# Building a helical minibinder around an arginine of a VCBS repeat-containing protein

A helical arginine is the most distinctive residue of the site studied here, offering a positive charge at its tip and a nonpolar stem along its length. It belongs to a VCBS repeat-containing protein from a Cyclobacteriaceae bacterium, and the sequence used may be one domain of that protein. The binder is a two-helix miniprotein of 64 residues. Every structure and binding outcome below is predicted by computer, and none is measured.

Target sequence: MKKIFFTYWLLSFGFAFEVNGQDNQWLLQERLPDWAKQILSKHEFENTYLLSEFINPFYLEADFNGDSKMDIAIAIENKSSHKKGFIILHNSTDESFIIGAGKDFGNGGDDFKWMDIWKVQRNLTIHQLVYKANGDIDYSKPVTLKNAAIFIAKSESGSSTIYWDGTTYKWAQTSE

Starting binder sequence: MTAREQKLIDLILDLIRIARMKQAVVEHRERNPDPEDAEEDLYTIGYYERELARLEEAIEKVLA

Predicted starting complex, target first:
Amino acid sequence: MKKIFFTYWLLSFGFAFEVNGQDNQWLLQERLPDWAKQILSKHEFENTYLLSEFINPFYLEADFNGDSKMDIAIAIENKSSHKKGFIILHNSTDESFIIGAGKDFGNGGDDFKWMDIWKVQRNLTIHQLVYKANGDIDYSKPVTLKNAAIFIAKSESGSSTIYWDGTTYKWAQTSE
Amino acid sequence: MTAREQKLIDLILDLIRIARMKQAVVEHRERNPDPEDAEEDLYTIGYYERELARLEEAIEKVLA
């Protein structure tokens, strides 16, 4: 609670200088590693998405797919709908994965503007909520992650982990 | 003001902003050395250090 509030408060000063729209894209790109900028320069990304500082930090870096190379998850928005989300880039394979930003993912819907906390999940043991057919929580099961993952949450509300299962990204609801 | 000069100013202002954010975490860590926070604080400091290095490189490219 205290450290989440401190981090949020500290990053709020950066939020006062919010960057909006296409005019700031070059400046946001200069904060990214060169390999990520090269992938983002592909015509199809810029046709549909913008980099967005809707959440702090602007991006997360970790070995998300377990190949010993640093990968990146970058906050984005859809150009036409302004829906928020992020793009995950794999350093070694040039693969990209869109989470939100107009695409449904897990229990998050297609607009992740509700997400105000995200960080690298380094503890590989998580407890996934399992639901009954009526939507009530049934029980919690331990899940052992293979790699660092992405913790996401809304403050004072629910949390989830987005992780690589070896083939694709999965959603694990961890609290409500 | 030229486009080059405006680009340089924008990069320097971001560099200063990020440097201040890093320093705030370093100072908070020194005042409140909670072992439970160590891993997250080190990650956050590293994140700012990488951003500073990238912005410094971008500034050098503009000046070249």
């Amino acid at each position: 609670m205290k450290k989440i509030f401190f981090t949020y408060w500290l990053l709020s000063f950066g939020f006062a200088f919010e960057v909006n729209g296409q005019d700031n894209q070059w400046l946001l790109q200069e904060r990214l590693p060169d390999w990520a900028k090269q992938i983002l320069s592909k015509h199809e990304f810029e046709n549909t998405y913008l980099l967005s500082e809707f959440i702090n930090p602007f991006y997360l870096e970790a070995d998300f797919n377990g190949d010993s190379k640093m990968d990146i998850a970058i906050a984005i928005e859809n150009k036409s709908s302004h829906k928020k989300g992020f793009i995950i880039l794999h350093n070694s394979t040039d693969e990209s994965f869109i989470i939100g930003a107009g695409k449904d993912f897990g229990n998050g819907g297609d607009d992740f503007k509700w997400m105000d906390i995200w960080k690298v999940q380094r503890n590989l043991t998580i407890h996934q909520l399992v639901y009954k057919a009526n939507g009530d929580i049934d029980y919690s099961k331990p899940v052992t992650l293979k790699n660092a993952a992405i913790f996401i949450a809304k403050s004072e509300s629910g949390s989830s982990t987005i992780y690589w299962d070896g083939t694709t990204y999965k959603w694990a609801q961890t609290s409500e | 003001m030229t486009a080059r000069e405006q680009k340089l100013i924008d990069l320097i202002l971001d560099l200063i902003r990020i440097a201040r954010m890093k320093q705030a975490v370093v100072e908070h860590r020194e005042r409140n050395p909670d072992p439970e926070d160590a891993e997250e604080d080190l990650y956050t400091i590293g994140y700012y250090e990488r951003e500073l290095a990238r912005l410094e490189e971008a500034i050098e490219k503009v000046l070249a």

The arginine is the target's Arg31. Binder helix 1 lies against nearby Trp26 and Leu27, while helix 2 runs past Arg31, Tyr59 and Glu61 toward Lys119 and Arg122. Edits always refer to the binder. Each variant is made from, and compared with, the best design so far, called the baseline.

## 1. E39R/R54Y/E57D

With E39R/R54Y/E57D, the modelled interaction gets much weaker, and no reliable bound structure emerges. In the baseline, binder Arg54 hydrogen-bonds to the target's Arg31 backbone and Tyr59, rests on Leu32 and Pro33, and forms a salt bridge with Glu61. Tyrosine lacks the charge and flexibility for that combination. R54Y is thus a plausible cause, but E39R also puts a positive charge beside target Arg122, and E57D keeps a negative one near target Asp34.

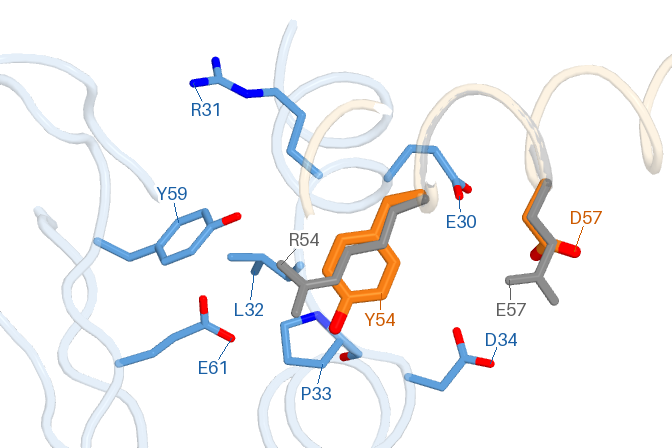
R54Y and E57D laid onto the baseline pose near target Arg31, Asp34, Tyr59 and Glu61, with old side chains gray, new ones orange and target residues blue. Here and below, any dashes link polar atoms that lie close in one sampled model; a bond that most other predictions lack is treated as absent in the text.

## 2. I18E/H28N/A58W

The variant I18E/H28N/A58W is predicted to bind far worse, and the model cannot place it with confidence. Binder Ala58 sits against target Glu30, where tryptophan may be too bulky. Ile18 only grazes target Arg31, and His28 has no lasting contact. Without a dependable structure, crowding remains a conjecture.

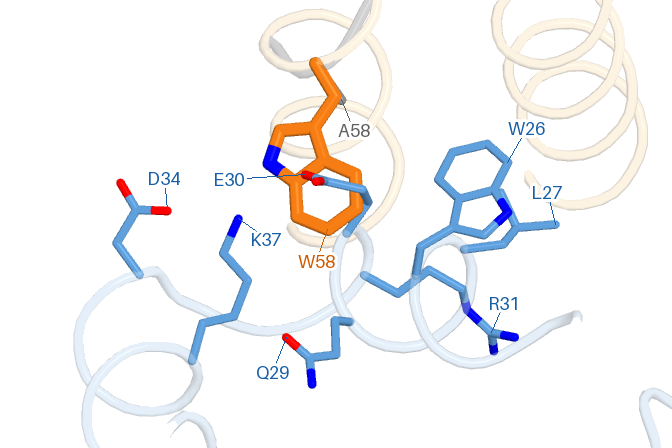
A58W laid onto the baseline pose, with target Glu30, Arg31 and Asp34.

## 3. D37Y/E39A/E51N

D37Y/E39A/E51N strengthens the modelled interaction and becomes the baseline. At binder position 51, asparagine replaces a salt bridge to target Arg31 with hydrogen bonds to both Arg31 and Tyr59, while still lying against them. Binder Tyr47 and Arg54 also gain contacts with Arg31.

The other edits give up contacts: Tyr37 loses the salt bridge to target Lys3, and Ala39 scarcely reaches target Arg122, which binder Tyr43 also leaves. The richer network around Arg31 may outweigh these losses, but no single edit can be credited.

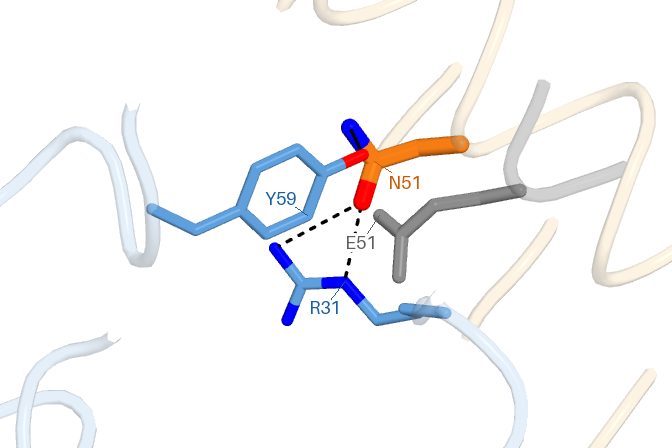
E51N beside target Arg31 and Tyr59.

## 4. D14E

The single edit D14E is predicted to bind better and is carried forward. Binder Asp14 touches only target Leu27. Glutamate, one methylene longer, keeps that contact, lies along target Arg31 and forms a salt bridge with it. The extra reach appears to be worth the approach to a like charge, target Glu53. Elsewhere, binder Glu40 settles against target Lys119.

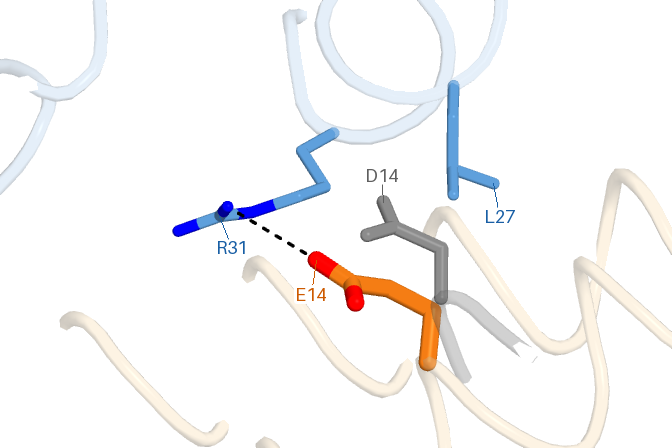
D14E with target Leu27 and Arg31.

## 5. I9Q/L13Y/L55Q

Predicted binding falls sharply with I9Q/L13Y/L55Q. Binder Leu55 rests on target Arg31, whereas glutamine only brushes Leu27, Glu30 and Arg31. Binder Glu14 also stops packing against the arginine, although Ile18 moves onto it. Losing a nonpolar partner for Arg31 is a reasonable explanation. Positions 9 and 13 make no stable target contact before or after, but could affect the binder's fold.

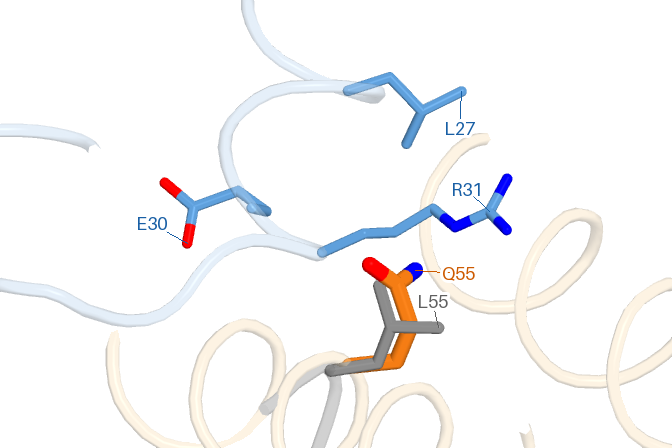
L55Q near target Leu27, Glu30 and Arg31.

## 6. K7S/L11F/E40V

For K7S/L11F/E40V, the modelled interaction is much weaker. Binder Ser7 still touches target Trp26, and Phe11 meets Trp26, Leu27 and Glu30 just as leucine does. However, Val40 loses target Lys119, and binder Glu14 no longer packs against Leu27 or Arg31. The larger ring at position 11 may disturb the seating of helix 1, although its effect cannot be separated from those of the two shortened side chains.

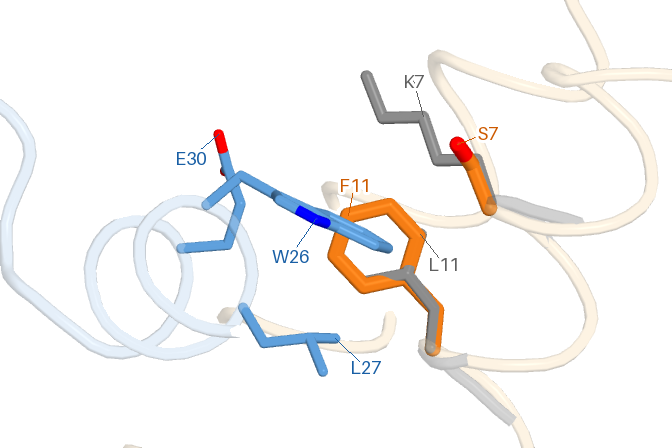
K7S and L11F by target Trp26, Leu27 and Glu30, with the old binder laid onto the new pose.

## 7. I18V/N51E

I18V/N51E is predicted to bind better, so both edits enter the baseline. Binder Val18 sits against target Arg31, which isoleucine hardly reaches. The restored Glu51 recovers its salt bridge to Arg31 while keeping a hydrogen bond to target Tyr59. The arginine now has two acidic partners, binder Glu14 and Glu51, as well as nonpolar cover.

The pose also shifts. Binder Asp10, Thr44 and Tyr47 gain contacts with target Leu27, Pro57 and Leu60, respectively. Binder Tyr43 leaves target Glu61 and Val120, and Tyr47 loses its hydrogen bond to Arg31. The gain belongs to the pair of edits, but it suggests that asparagine is not essential to the improvement in variant 3.

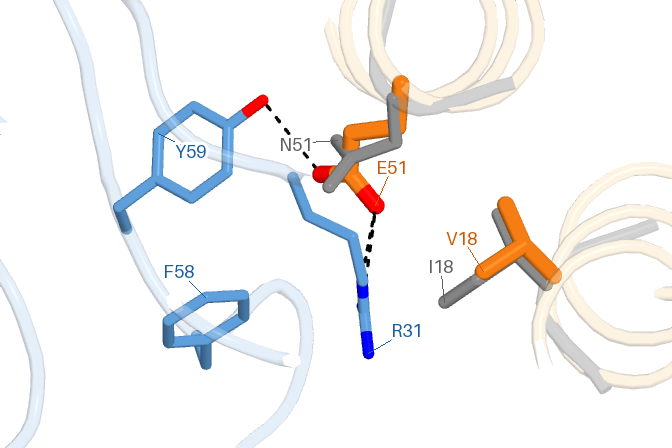
I18V and N51E with target Arg31 and Tyr59, the old binder laid onto the new pose.

## 8. L55E

L55E alone greatly weakens the modelled interaction. Glutamate might seem a natural partner for target Arg31, yet here it makes only marginal contact and no salt bridge. Leucine's packing on the arginine is lost, as is the contact between binder Thr44 and target Pro57. Together with the glutamine in variant 5, this suggests that position 55 needs a hydrophobic side chain.

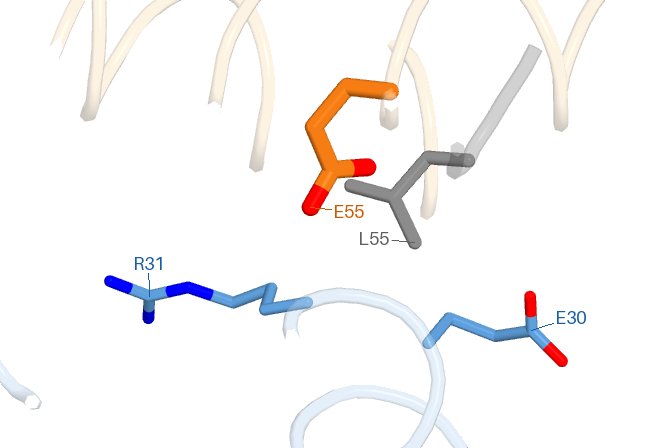
L55E beside target Glu30 and Arg31.

## 9. V18I/Y43R/E51Q

Predicted binding is essentially unchanged by V18I/Y43R/E51Q, and the baseline stays. Binder Gln51 hydrogen-bonds to target Arg31 and still lies against it and Tyr59, but loses the salt bridge and the bond to Tyr59. Ile18 largely withdraws from Arg31, while Arg43 keeps tyrosine's contact with target Arg122 despite their like charges.

In the shifted pose, contacts with target Lys119, Pro57 and Leu60 are lost. A new hydrogen bond from binder Tyr47 to the target's Phe58 backbone, and contact between binder Ala58 and target Glu30, may compensate. Position 51 can evidently accommodate a neutral amide in this setting.

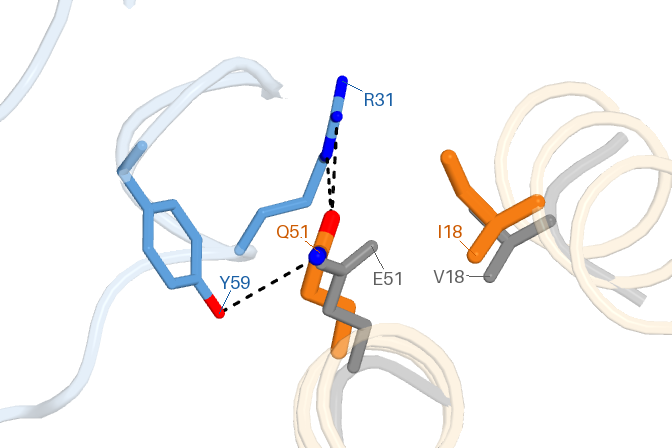
V18I and E51Q with target Arg31 and Tyr59, the old binder laid onto the new pose.

## 10. E56V

The E56V variant is predicted to bind much worse. Neither side chain has a persistent target contact, so direct interactions do not explain the result. The pose moves, and binder Glu40, Thr44 and Tyr47 lose their respective contacts with target Lys119, Pro57 and Leu60, while Tyr43 gains a hydrogen bond to the target's Glu61 backbone. Valine is a poorer helix former than glutamate and may unsettle helix 2.

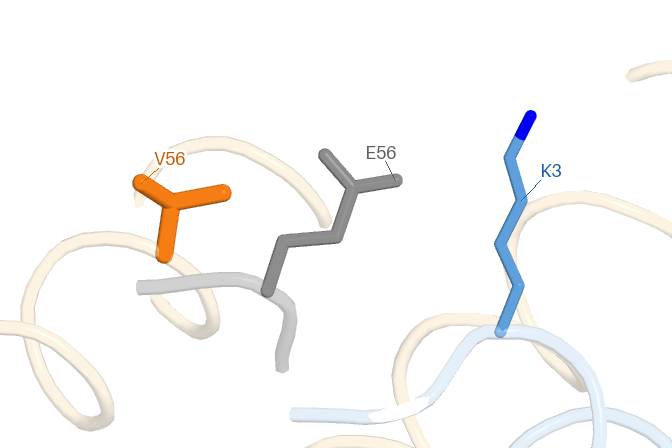
E56V, shown with target Lys3.

## 11. E14H/Y43D/R50K

With E14H/Y43D/R50K, the modelled interaction gets weaker. Binder His14 stays against target Leu27 and Arg31 but trades the salt bridge for a hydrogen bond. Lys50 preserves arginine's salt bridge to target Glu61. As the pose shifts, binder Asp43 and Glu40 form new salt bridges with target Arg122 and Lys119. These peripheral pairs may be worth less than the charge pairing at Arg31 and the aromatic ring at position 43.

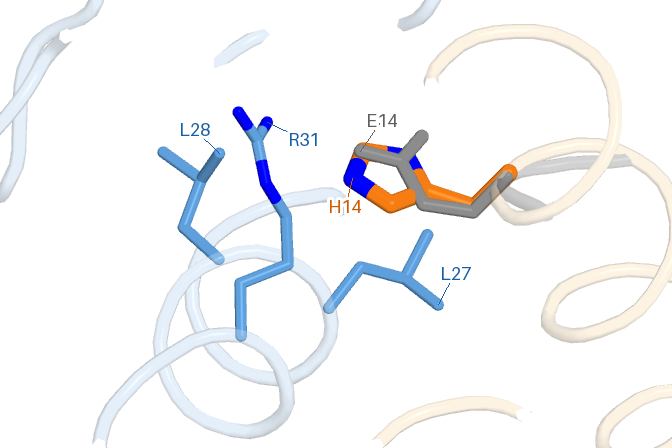
E14H near target Leu27 and Arg31, with the old binder laid onto the new pose.

## 12. Y43E/E51Q/R54E

Y43E/E51Q/R54E is predicted to bind far worse and yields no trustworthy pose. Gln51 is tolerated in variant 9, and an acid at position 43 still permits a bound structure in variant 11, so suspicion falls on R54E. Glutamate cannot donate arginine's side-chain hydrogen bonds to the target's Arg31 backbone and Tyr59, and it would bring negative charge toward target Glu61.

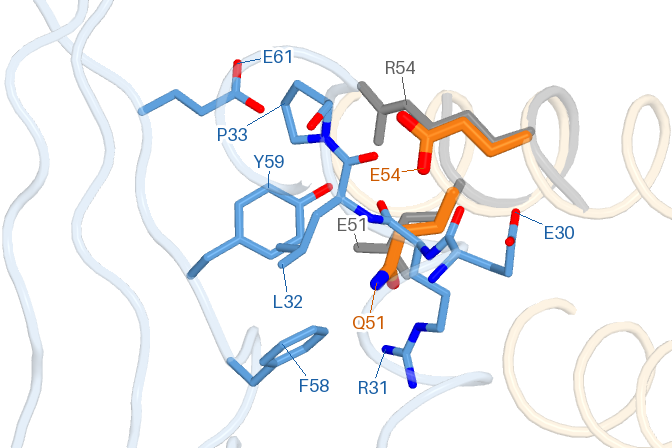
E51Q and R54E laid onto the baseline pose, with target Arg31, Pro33, Tyr59 and Glu61.

## 13. E36I/Y48H

A large drop in predicted binding follows E36I/Y48H. Isoleucine removes binder Glu36's salt bridge to target Lys119, and histidine loses Tyr48's light contacts with target Arg31, Asn56 and Pro57. The pose shifts, giving up the same three contacts as in variant 10, although binder Tyr43 and Tyr47 gain hydrogen bonds to the target backbone. Either edit may help to unseat helix 2.

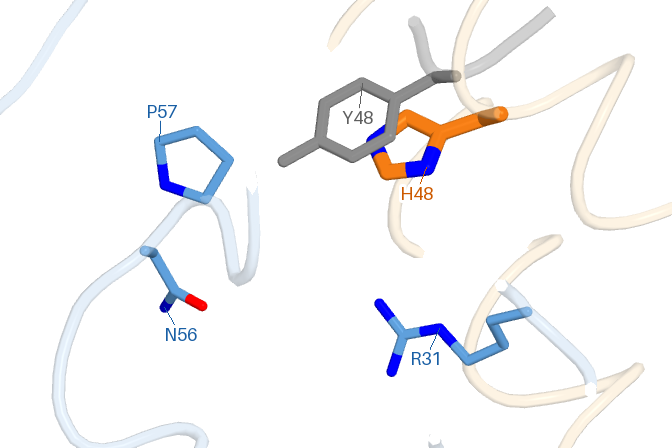
Y48H near target Arg31, Asn56 and Pro57.

## 14. E40Q/R54H

The modelled interaction becomes much weaker with E40Q/R54H. Binder Gln40 keeps glutamate's contact with target Lys119. His54 still rests on target Arg31, Leu32 and Pro33 and hydrogen-bonds to the backbone there, but it loses the bond to target Tyr59, as does binder Glu51. New contacts with target Glu30 in the shifted pose do not make up the difference. Although position 54 is never edited alone, all three replacements point to a need for arginine's length and hydrogen-bonding tip.

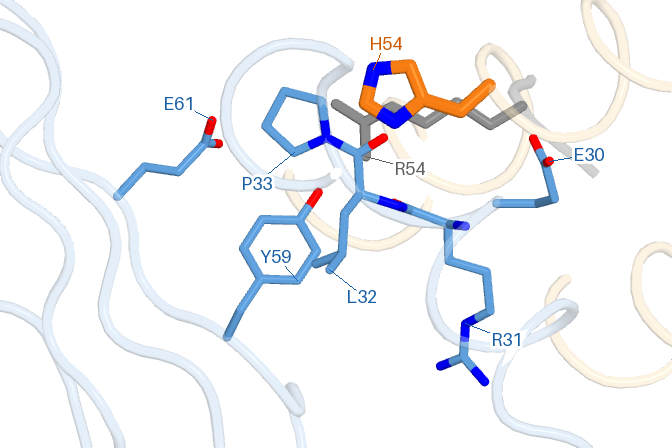
R54H with target Arg31, Leu32, Pro33 and Tyr59.

## 15. M1L/I12M

M1L/I12M leaves predicted binding about where it is and is not carried forward. Neither binder position contacts the target consistently, before or after. Both edits exchange one hydrophobic residue for another, which probably preserves the fold.

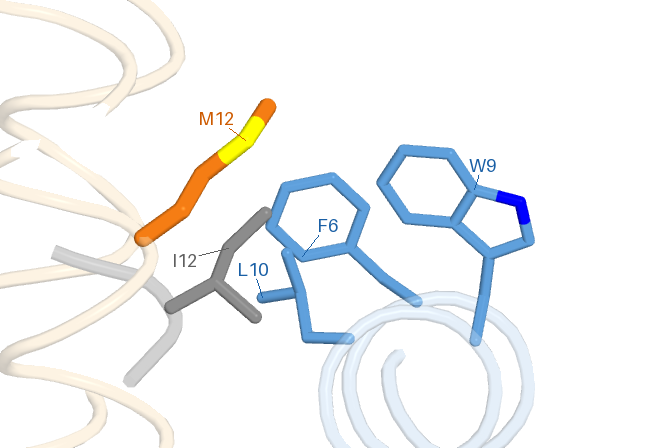
I12M, shown with target Phe6, Trp9 and Leu10.

## 16. L11I/L13F

L11I/L13F is predicted to bind far worse. Binder Leu11 spans target Trp26 and Leu27, whereas isoleucine retains only Trp26. Phe13 gains a contact with target Phe17, and the pose shifts. With variant 6, this suggests that leucine's shape suits position 11, although variant 5 also pairs an aromatic residue at position 13 with a large predicted loss.

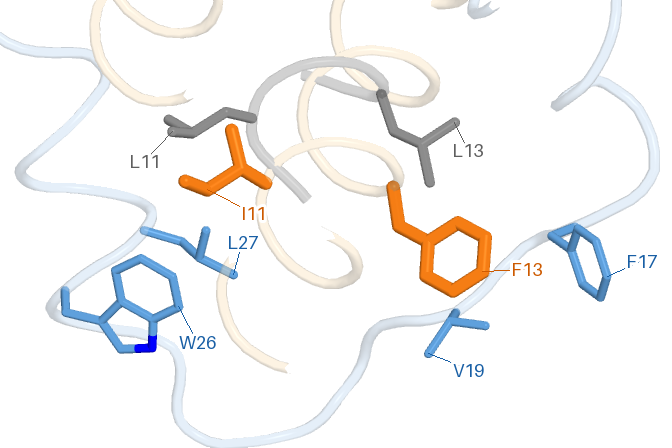
L11I and L13F with target Phe17, Trp26 and Leu27.

## What the target wants from a binder

The best design is variant 7, which carries D14E/I18V/D37Y/E39A, with position 51 returned to glutamate. It has a confidently modelled interface and is predicted to bind far better than the starting design.

Final binder sequence: MTAREQKLIDLILELIRVARMKQAVVEHRERNPDPEYAAEDLYTIGYYERELARLEEAIEKVLA

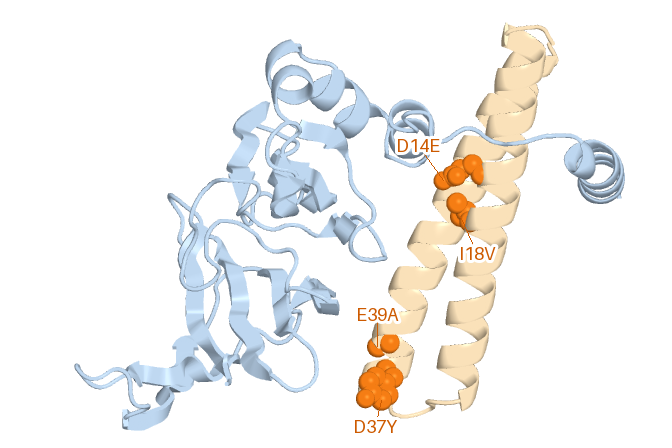
The final complex, with the target pale blue, the binder pale orange and side chains that differ from the start as orange spheres.

The predictions favor a binder that surrounds target Arg31 with both charged and nonpolar groups. Glutamate at binder position 14 and leucine at 55 have the clearest support, since each is tested by a single edit. Val18 adds nonpolar cover, and Glu51 links target Arg31 to Tyr59, although amides can serve there. Arginine at 54 appears well suited to reach both Tyr59 and the Arg31 backbone.

Around this center, the favored design places Leu11 on target Trp26 and Leu27, Tyr47 along the target's Pro57 to Glu61 stretch, a basic residue at 50 opposite target Glu61, and Glu36 and Glu40 beside target Lys119.

The predictions argue against polar residues at binder position 55 and valine at 56, even though the latter makes no stable target contact. With less certainty, because the edits come in groups, they also disfavor replacing Arg54 or Leu11 and adding aromatic bulk at 13 or 58.